# A nanobody against a Dyella DUF7716 domain-containing protein

The starting design was a nanobody that set all three of its binding loops (CDRs) against a DUF7716 domain-containing protein from Dyella.

Target sequence: MSELLTLREAIDAVTDAFDQGDGWDRYAWVYIRGQITEPSCRLYLSHVADEDDALIADHGEALPPFAAQHHLRHFLEAADFAEVLFVHRRHHPSPTLDDLARALDYYRKHDSFLGVPPESL

Starting nanobody: EVQLVESGGGVVQPGGSLRLSCAASGFDSRKIKMYWYRQAAGIERELIASISRRGRTKYVDSVKGRFTISRDNSENTMYLQMNSLRAEDTGLYYCTARFPDFSGGGLTRRDYWGQGTLVTVSS

The predicted pose of the binder on its target:
């Protein structure tokens, strides 16, 4: 069922799905309204099937109907979102929600992992 | 066994075009994100373009509007169309694929690199 999530809820859902091994079959994209580093952000985890129904938005970007309805934009593929969480937790014990938000923001902007040298990955 | 093989490099005059290919084998195309890097002599490798598992593209500013990345998942091949080439585009071009393996009770990252294909832009 499609819904807007807080950052904590999205992190927990993605972590659970990929830890249990069904993340690849369940989630395709993370969509966002607002900024990932602000508590007011809201996230939508599209199911793989939702992307088959994508519609062309006003600016030409293809969005699932729920994302278009709520004026969301692409943030990260779900697998990238999961990878950032795993990598950050491996290198930074007990990260806060704000720490994870900064790591996600950094990856979104740089295609690399905050505070992790490429050779250690 | 995963393999990445680049082709299409060569010598071209400024303003010319080249199309690079990266043939990939040995993986599930749903799970890999693919990238082009380039390396000029004496400089660290630079990411220039990426294409997501579902086809969303990103470019660095220096190539945006001139280069186009694409992929054909049925052929497991990624392409880089390079137009309006400049002397500063000269370098060794690498394709890479990243595969995060979440099986086995944890994340194992697997990065694959081709050997590179040389692009020389000179008059």
């Amino acid at each position: 069922m499609s819904e807007l999530l807080t950052l904590r809820e999205a992190i927990d859902a993605v972590t659970d799905a990929f830890d249990q091994g069904d993340g690849w079959d369940r989630y395709a994209w993370v969509y966002i309204r607002g900024q990932i580093t602000e508590p007011s952000c809201r996230l939508y985890l599209s199911h793989v099937a939702d992307e088959d129904d994508a519609l062309i938005a006003d600016h030409g970007e293809a969005l699932p109907p729920f994302a278009a309805q709520h004026h969301l934009r692409h943030f990260l593929e779900a697998a990238d979102f999961a990878e950032v969480l795993f990598v950050h937790r491996r290198h930074h014990p007990s990260p806060t929600l704000d720490d994870l938000a900064r790591a996600l923001d950094y990856y979104r902007k740089h295609d690399s992992f905050l505070g992790v040298p490429p050779e250690s990955l | 066994e995963v393999q990445l093989v680049e082709s299409g490099g060569g010598v071209v005059q400024p303003g010319g075009s080249l199309r690079l290919s990266c043939a990939a084998s040995g993986f599930d195309s749903r799970k890999i994100k693919m990238y082009w890097y380039r390396q000029a002599a004496g400089i660290e490798r630079e990411l220039i373009a990426s294409i997501s598992r579902r086809g969303r593209t990103k470019y660095v500013d220096s190539v945006k509007g001139r280069f186009t990345i694409s992929r054909d998942n049925s052929e497991n091949t990624m392409y880089l169309q390079m137009n309006s080439l400049r002397a500063e585009d000269t370098g060794l071009y690498y394709c890479t694929a990243r595969f995060p393996d979440f099986s086995g009770g944890g994340l194992t990252r697997r990065d694959y690199w081709g050997q590179g294909t040389l692009v020389t832009v000179s008059s």

All structures and binding outcomes described here were computed predictions, not measurements. Numbering is sequential along each chain, not an antibody scheme, and residues belong to the nanobody unless identified as the target's.

CDR2 lay over the strands carrying target Ala28, Trp29, His74 and Glu77. CDR3 covered a helical surface around target Glu83 and Phe86, while CDR1 reached target Trp24, Asp80 and Asp111. Each mutant was compared with the baseline, the best design up to that point, from which it was made.

## The CDR2 arginines and neighboring loops

As a result of Arg54Ser, predicted affinity was lost. Arg54 had rested against target Ala28 and made a backbone hydrogen bond to target Glu77. The mutant could not be placed reliably, but serine keeps the backbone groups, which suggested that the larger side chain mattered.

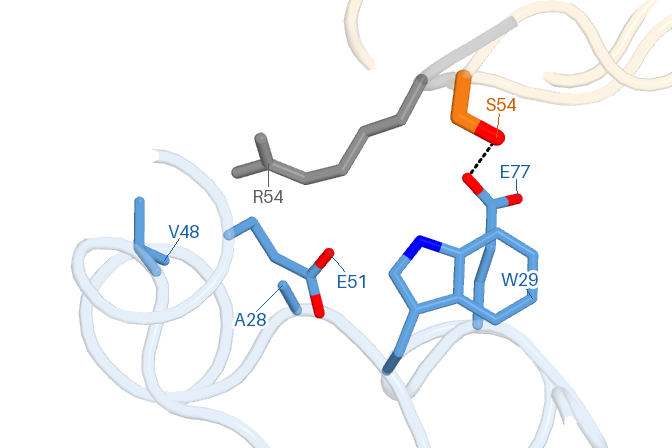
Arg54Ser near target Ala28, Trp29 and Glu77, with the old side chain gray, the new one orange and target residues blue. Throughout, dashed lines are the polar contacts of just the one model drawn; the description keeps to bonds found in a majority of the models.

When the binder took on Arg54Tyr + Phe102Thr + Leu107Lys, the result was a large loss of predicted binding. In CDR3, Phe102 had nestled among target Phe18, Trp24, Ala82 and Glu83, with Leu107 against target Phe86. No dependable pose emerged. Threonine may have underfilled the aromatic patch, and lysine may have been repelled by target Arg90.

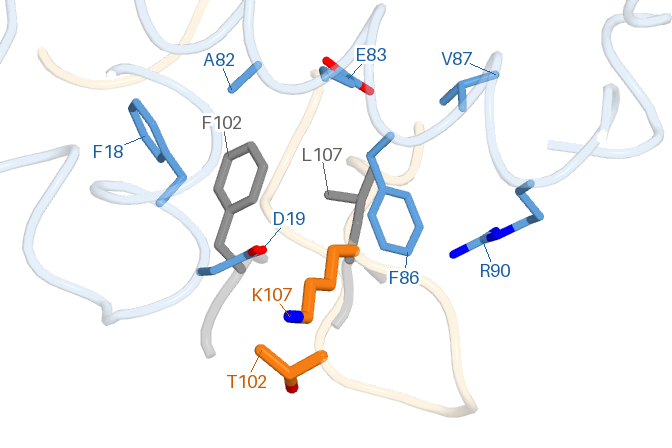
Phe102Thr + Leu107Lys, overlaid on the earlier pose, near target Phe18, Phe86 and Arg90.

Engineered into the baseline, Arg53Lys greatly loosened modelled binding. Arg53 had touched target Trp24 and formed salt bridges with target Glu77 and Asp80. The mutant kept the charge yet found no convincing placement, so arginine's broad guanidinium group, which can engage two carboxylates, was probably important.

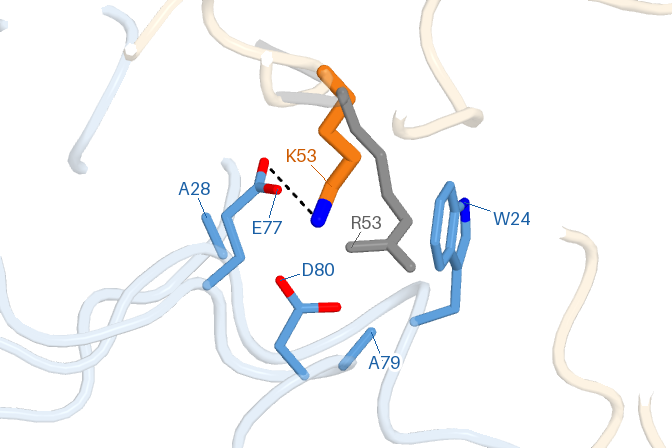
Arg53Lys near target Trp24, Glu77 and Asp80.

With Arg54Ile + Arg98Asn + Arg109Tyr, computed affinity fell. In CDR3, Arg98 and Arg109 had both paired with target Glu83, and Arg98 had hydrogen-bonded to target Tyr107. Removing three positive charges plausibly weakened attraction to this acidic surface, although the mutant's pose was uncertain.

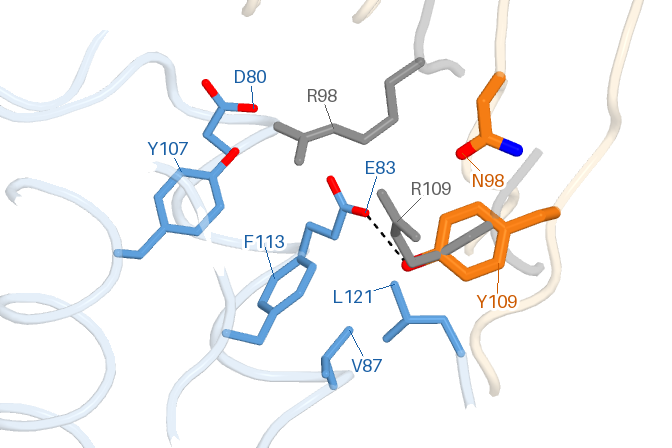
Arg98Asn + Arg109Tyr near target Glu83, Tyr107 and Phe113.

When the binder took on Lys31Pro + Arg56Tyr + Pro100Leu, predicted binding dropped sharply. Lys31 in CDR1 and Pro100 in CDR3 had both touched target Trp24, while Arg56 in CDR2 had lain on target Trp29 and His74. Without a reliable new pose, the contacts did not reveal the cause.

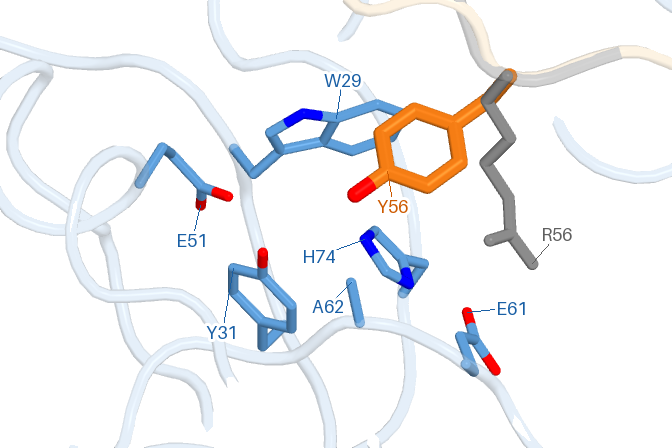
Arg56Tyr, overlaid on the earlier pose, near target Trp29, Glu61 and His74.

Built into the baseline, Arg30Asp + Lys31Tyr + Arg56Ile greatly weakened modelled binding. Arg30 in CDR1 had made no lasting contact, but isoleucine could not reproduce Arg56's polar bonds to target Glu61 and His74. The placement was unresolved, and the substantial loss of positive charge was one possible cause.

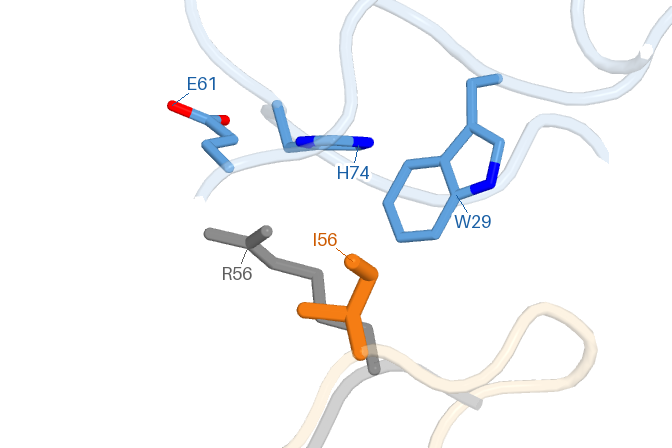
Arg56Ile near target Trp29, Glu61 and His74.

## The helical surface and the strand patch

As a result of Phe102Trp + Arg109Leu, predicted affinity was neither gained nor lost. Trp102 still met target Phe18 and Trp24 and reached target Phe86. Leu109 gave up the salt bridge but kept the packing against target Glu83, Phe113 and Leu121. Preserved packing, with new hydrogen bonds from Lys33 and Ser52, may have compensated. The starting design remained the baseline.

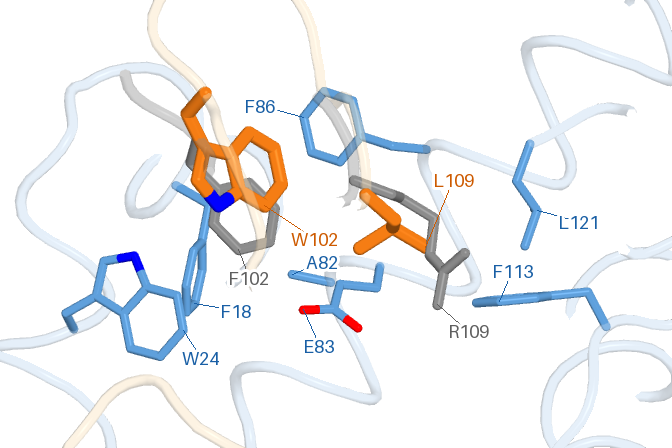
Phe102Trp + Arg109Leu near target Phe18, Trp24, Phe113 and Leu121.

When the binder took on Arg56Tyr alone, predicted binding improved, and this mutant became the baseline. Tyrosine kept the packing on target Trp29 and His74 while surrendering arginine's salt bridge and hydrogen bond. Its ring probably suited these aromatic neighbors, and it removed a positive charge near target Arg108.

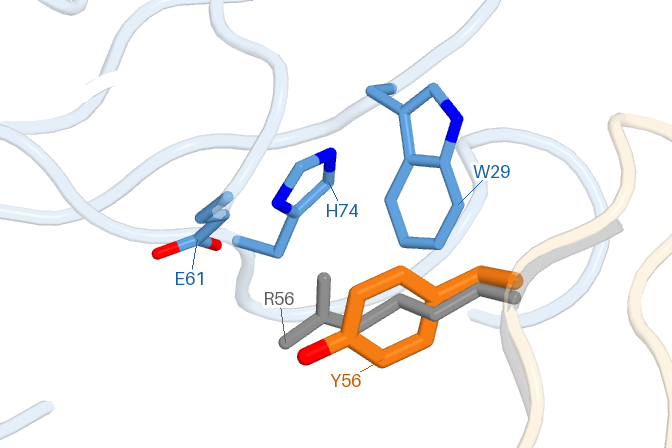
Arg56Tyr near target Trp29, Glu61 and His74.

Engineered into this baseline, Tyr35Gln + Arg54Tyr + Phe102His greatly loosened computed binding. Tyr35 in CDR1 had only grazed target Tyr107, whereas Phe102 had contacted three target aromatic rings. No trustworthy pose remained. Both mutants with a more polar residue at 102 had fared badly, but both also carried Arg54Tyr, so the effects were inseparable.

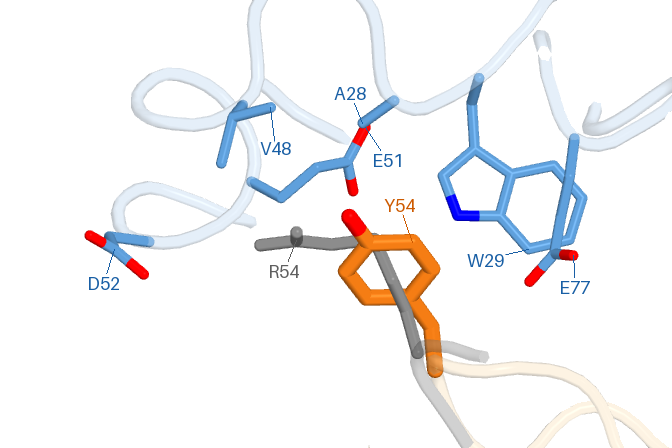
Arg54Tyr near target Ala28, Trp29 and Glu51.

As a result of Arg54Phe + Pro100Leu, predicted affinity was gained, and both substitutions were carried forward. Phe54 spread across target Ala28, Trp29, Val48 and Glu77, retaining the backbone hydrogen bond. Leu100 kept proline's contacts and added target Ala79. The broader nonpolar packing apparently outweighed losses elsewhere, including Lys33's salt bridge to target Asp111, though neither substitution was tested alone.

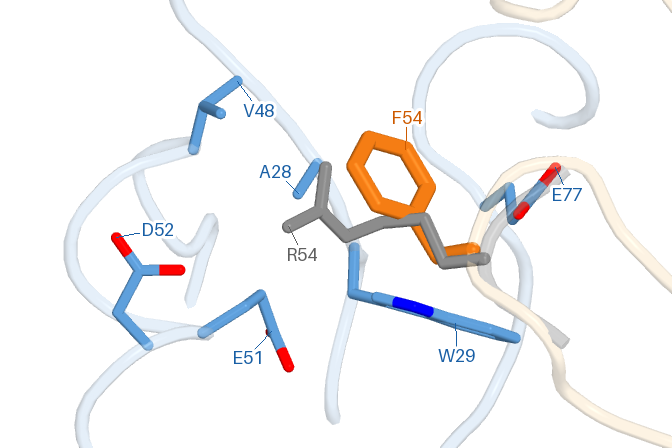
Arg54Phe near target Ala28, Trp29 and Val48.

## The acidic center and target Trp24

When the binder took on Lys33Asp, the result was a large loss of modelled binding. Lys33 in CDR1 had formed a salt bridge with target Asp80. Aspartate instead put a negative charge beside target Glu77 and Asp80, and Arg53 lost some contacts with the former. Repulsion was the likely explanation.

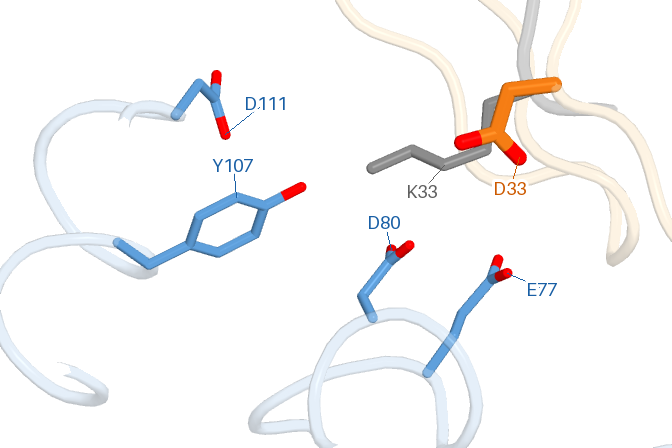
Lys33Asp near target Glu77, Asp80 and Asp111.

Introduced into the baseline, Arg53Lys + Leu100Pro + Asp101Ile severely weakened predicted binding. The mutant, which had no settled pose, lacked the leucine that reached target Ala79 and the aspartate that hydrogen-bonded to target Trp24. Arg53Lys, already damaging alone, may have been enough to explain the loss.

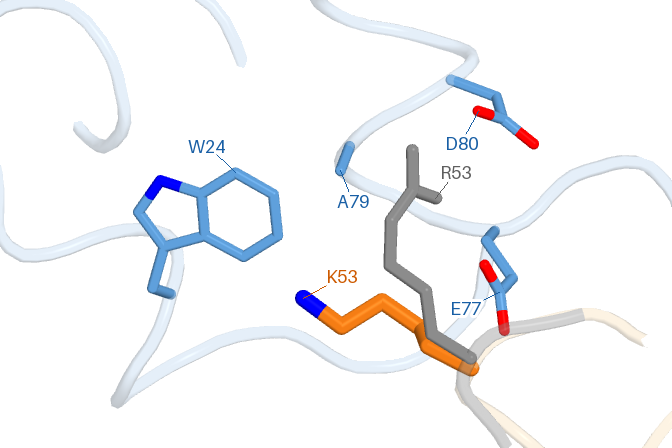
Arg53Lys, overlaid on the earlier pose, near target Trp24, Glu77 and Asp80.

With Tyr35Thr + Arg98Leu + Leu100Ile, computed affinity stayed about the same, and the baseline was kept. In that baseline, Tyr35 had no persistent contact and Arg98 only brushed target Asp111, so there was presumably little to lose. Ile100 kept contact with target Glu83 but not target Trp24 or Ala79, at no evident net cost.

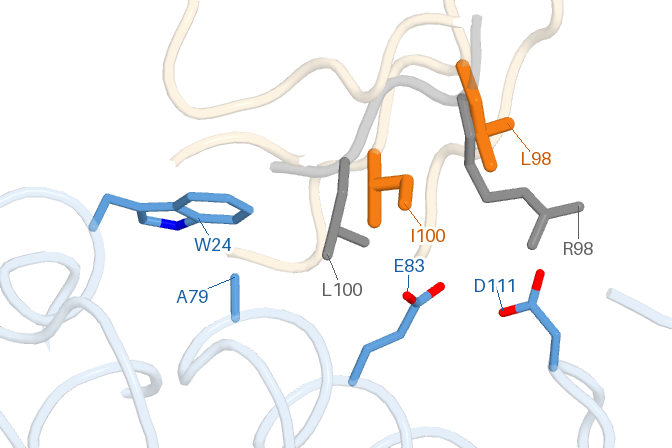
Arg98Leu + Leu100Ile near target Trp24, Ala79, Glu83 and Asp111.

## CDR2 and CDR3 across the site

When the binder took on Ser52Asp + Leu107Val + Arg110Phe, predicted binding improved, and all three entered the baseline. In CDR2, Asp52 exchanged serine's hydrogen bond to target Glu77 for one to target Trp29, despite sitting near the glutamate's like charge. Val107 packed against target Glu83 and Phe86 and restored a backbone hydrogen bond to target Arg90, while position 110 made no steady contact. Arg53 lost its bridge to target Asp80 but bonded to the backbone of target Trp24 and Tyr27. The gain may have come from this rearranged network.

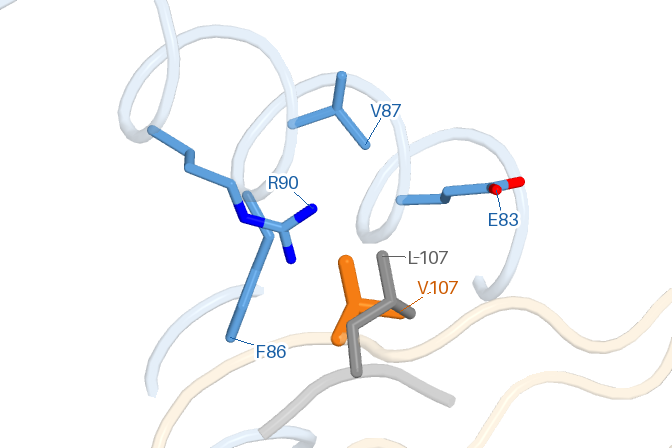
Leu107Val near target Glu83, Phe86 and Arg90.

Engineered into the new baseline, Lys31Glu + Arg98Gly greatly loosened modelled binding. Lys31 had rested on target Trp24, and Arg98 by now bridged target Asp80 and Glu83, which may explain why its earlier replacement had been tolerated. Added negative charge or glycine's flexibility could also have contributed, but no reliable pose was available to tell.

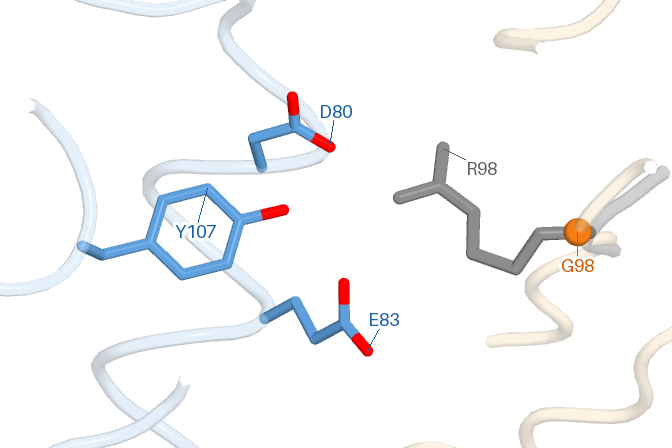
Arg98Gly near target Asp80, Glu83 and Tyr107.

As a result of Phe54Trp + Leu100Arg, predicted affinity was lost. Trp54 touched the same residues as phenylalanine, while Arg100 left target Ala79 and formed salt bridges with target Glu77, Asp80 and Glu83. Meanwhile, Asp52 lost its hydrogen bond to target Trp29, and Arg53 its hold on target Trp24. The new ion pairs apparently did not repay that disturbance.

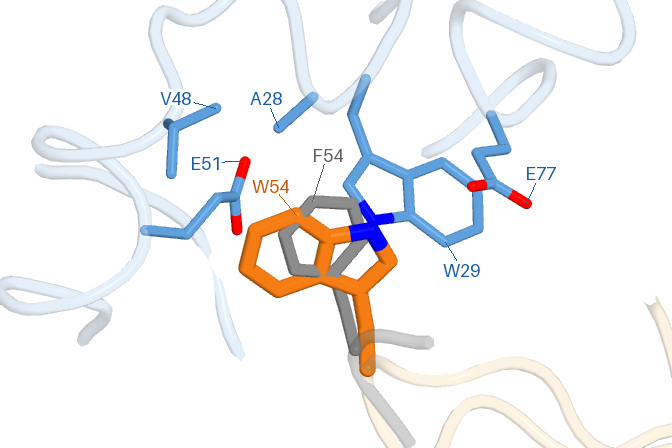
Phe54Trp near target Ala28, Trp29, Glu51 and Glu77.

## The flanks at target Trp24 and Phe86

When the binder took on Lys31Pro + Phe99Glu + Asp101Leu, computed binding improved, and the mutant became the baseline. Pro31 touched target Trp24 as lysine had, and CDR3 positions 99 and 101 made no steady contact before or after, so the contacts did not explain the gain. The baseline now contained Pro31, Tyr56 and Leu100, the same trio that had fared so poorly in the starting design. Their effect evidently depended on the surrounding sequence.

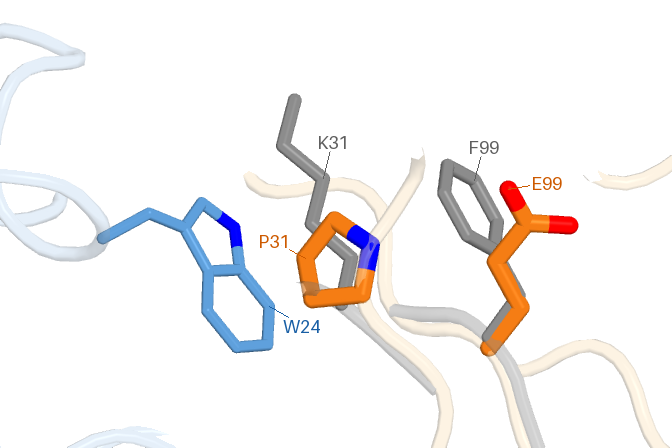
Lys31Pro + Phe99Glu shown with target Trp24.

Built into that baseline, Tyr56Asp + Gly106Ile + Val107Ile greatly weakened predicted binding. Tyr56 had covered target Trp29 and His74, while Gly106 had skimmed target Phe86 and Val107 had packed against it. The new pose was uncertain, but aspartate probably sacrificed the aromatic packing, and the isoleucines may have crowded CDR3.

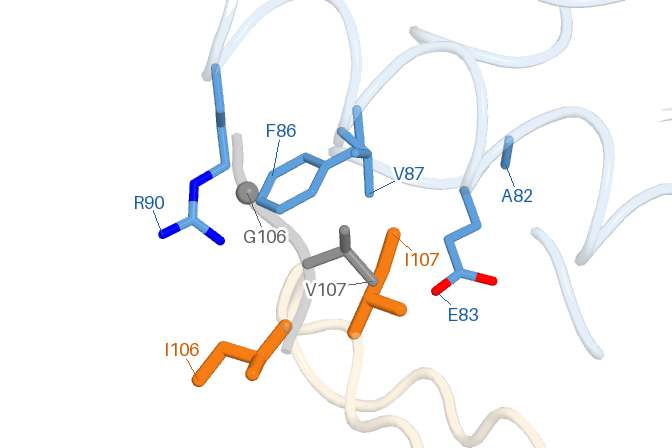
Gly106Ile + Val107Ile near target Glu83, Phe86 and Arg90.

## The whole interface

The best design carried Lys31Pro + Ser52Asp + Arg54Phe + Arg56Tyr + Phe99Glu + Pro100Leu + Asp101Leu + Leu107Val + Arg110Phe. It was predicted to bind far better than the starting nanobody, through a confidently modelled interface.

Final nanobody: EVQLVESGGGVVQPGGSLRLSCAASGFDSRPIKMYWYRQAAGIERELIASIDRFGYTKYVDSVKGRFTISRDNSENTMYLQMNSLRAEDTGLYYCTARELLFSGGGVTRFDYWGQGTLVTVSS

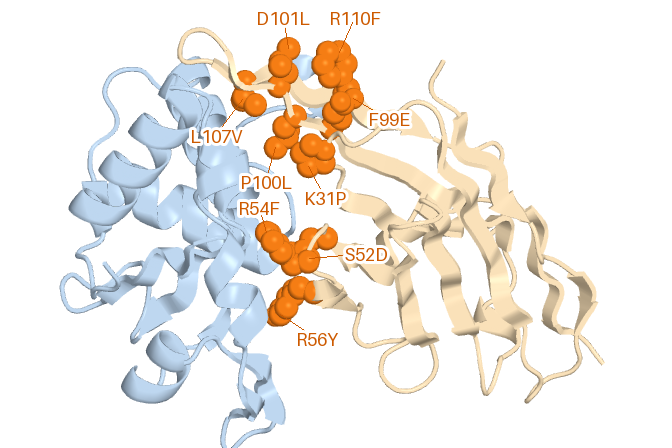
The final complex, with the target pale blue, the binder pale orange and side chains that differ from the start as orange spheres.

The predictions favored a positively charged center flanked by nonpolar packing. Lys33, Arg53, Arg98 and Arg109 faced target Glu77, Asp80 and Glu83. The evidence was clearest for Lys33 and Arg53, since the other two could each give way to leucine in one combination.

Over the target's strands, the favored side chains were aromatic, Phe54 and Tyr56, with Asp52 accepting a hydrogen bond from target Trp29. Over its helices they were hydrophobic: Leu100, Val107 and a large aromatic residue at 102.

The predictions argued against an acid at 33, lysine at 53 and serine at 54. Less directly, because these came in combinations, they disfavored polar residues at 102, aspartate at 56, glycine at 98 and arginine at 100, despite that arginine's added salt bridges.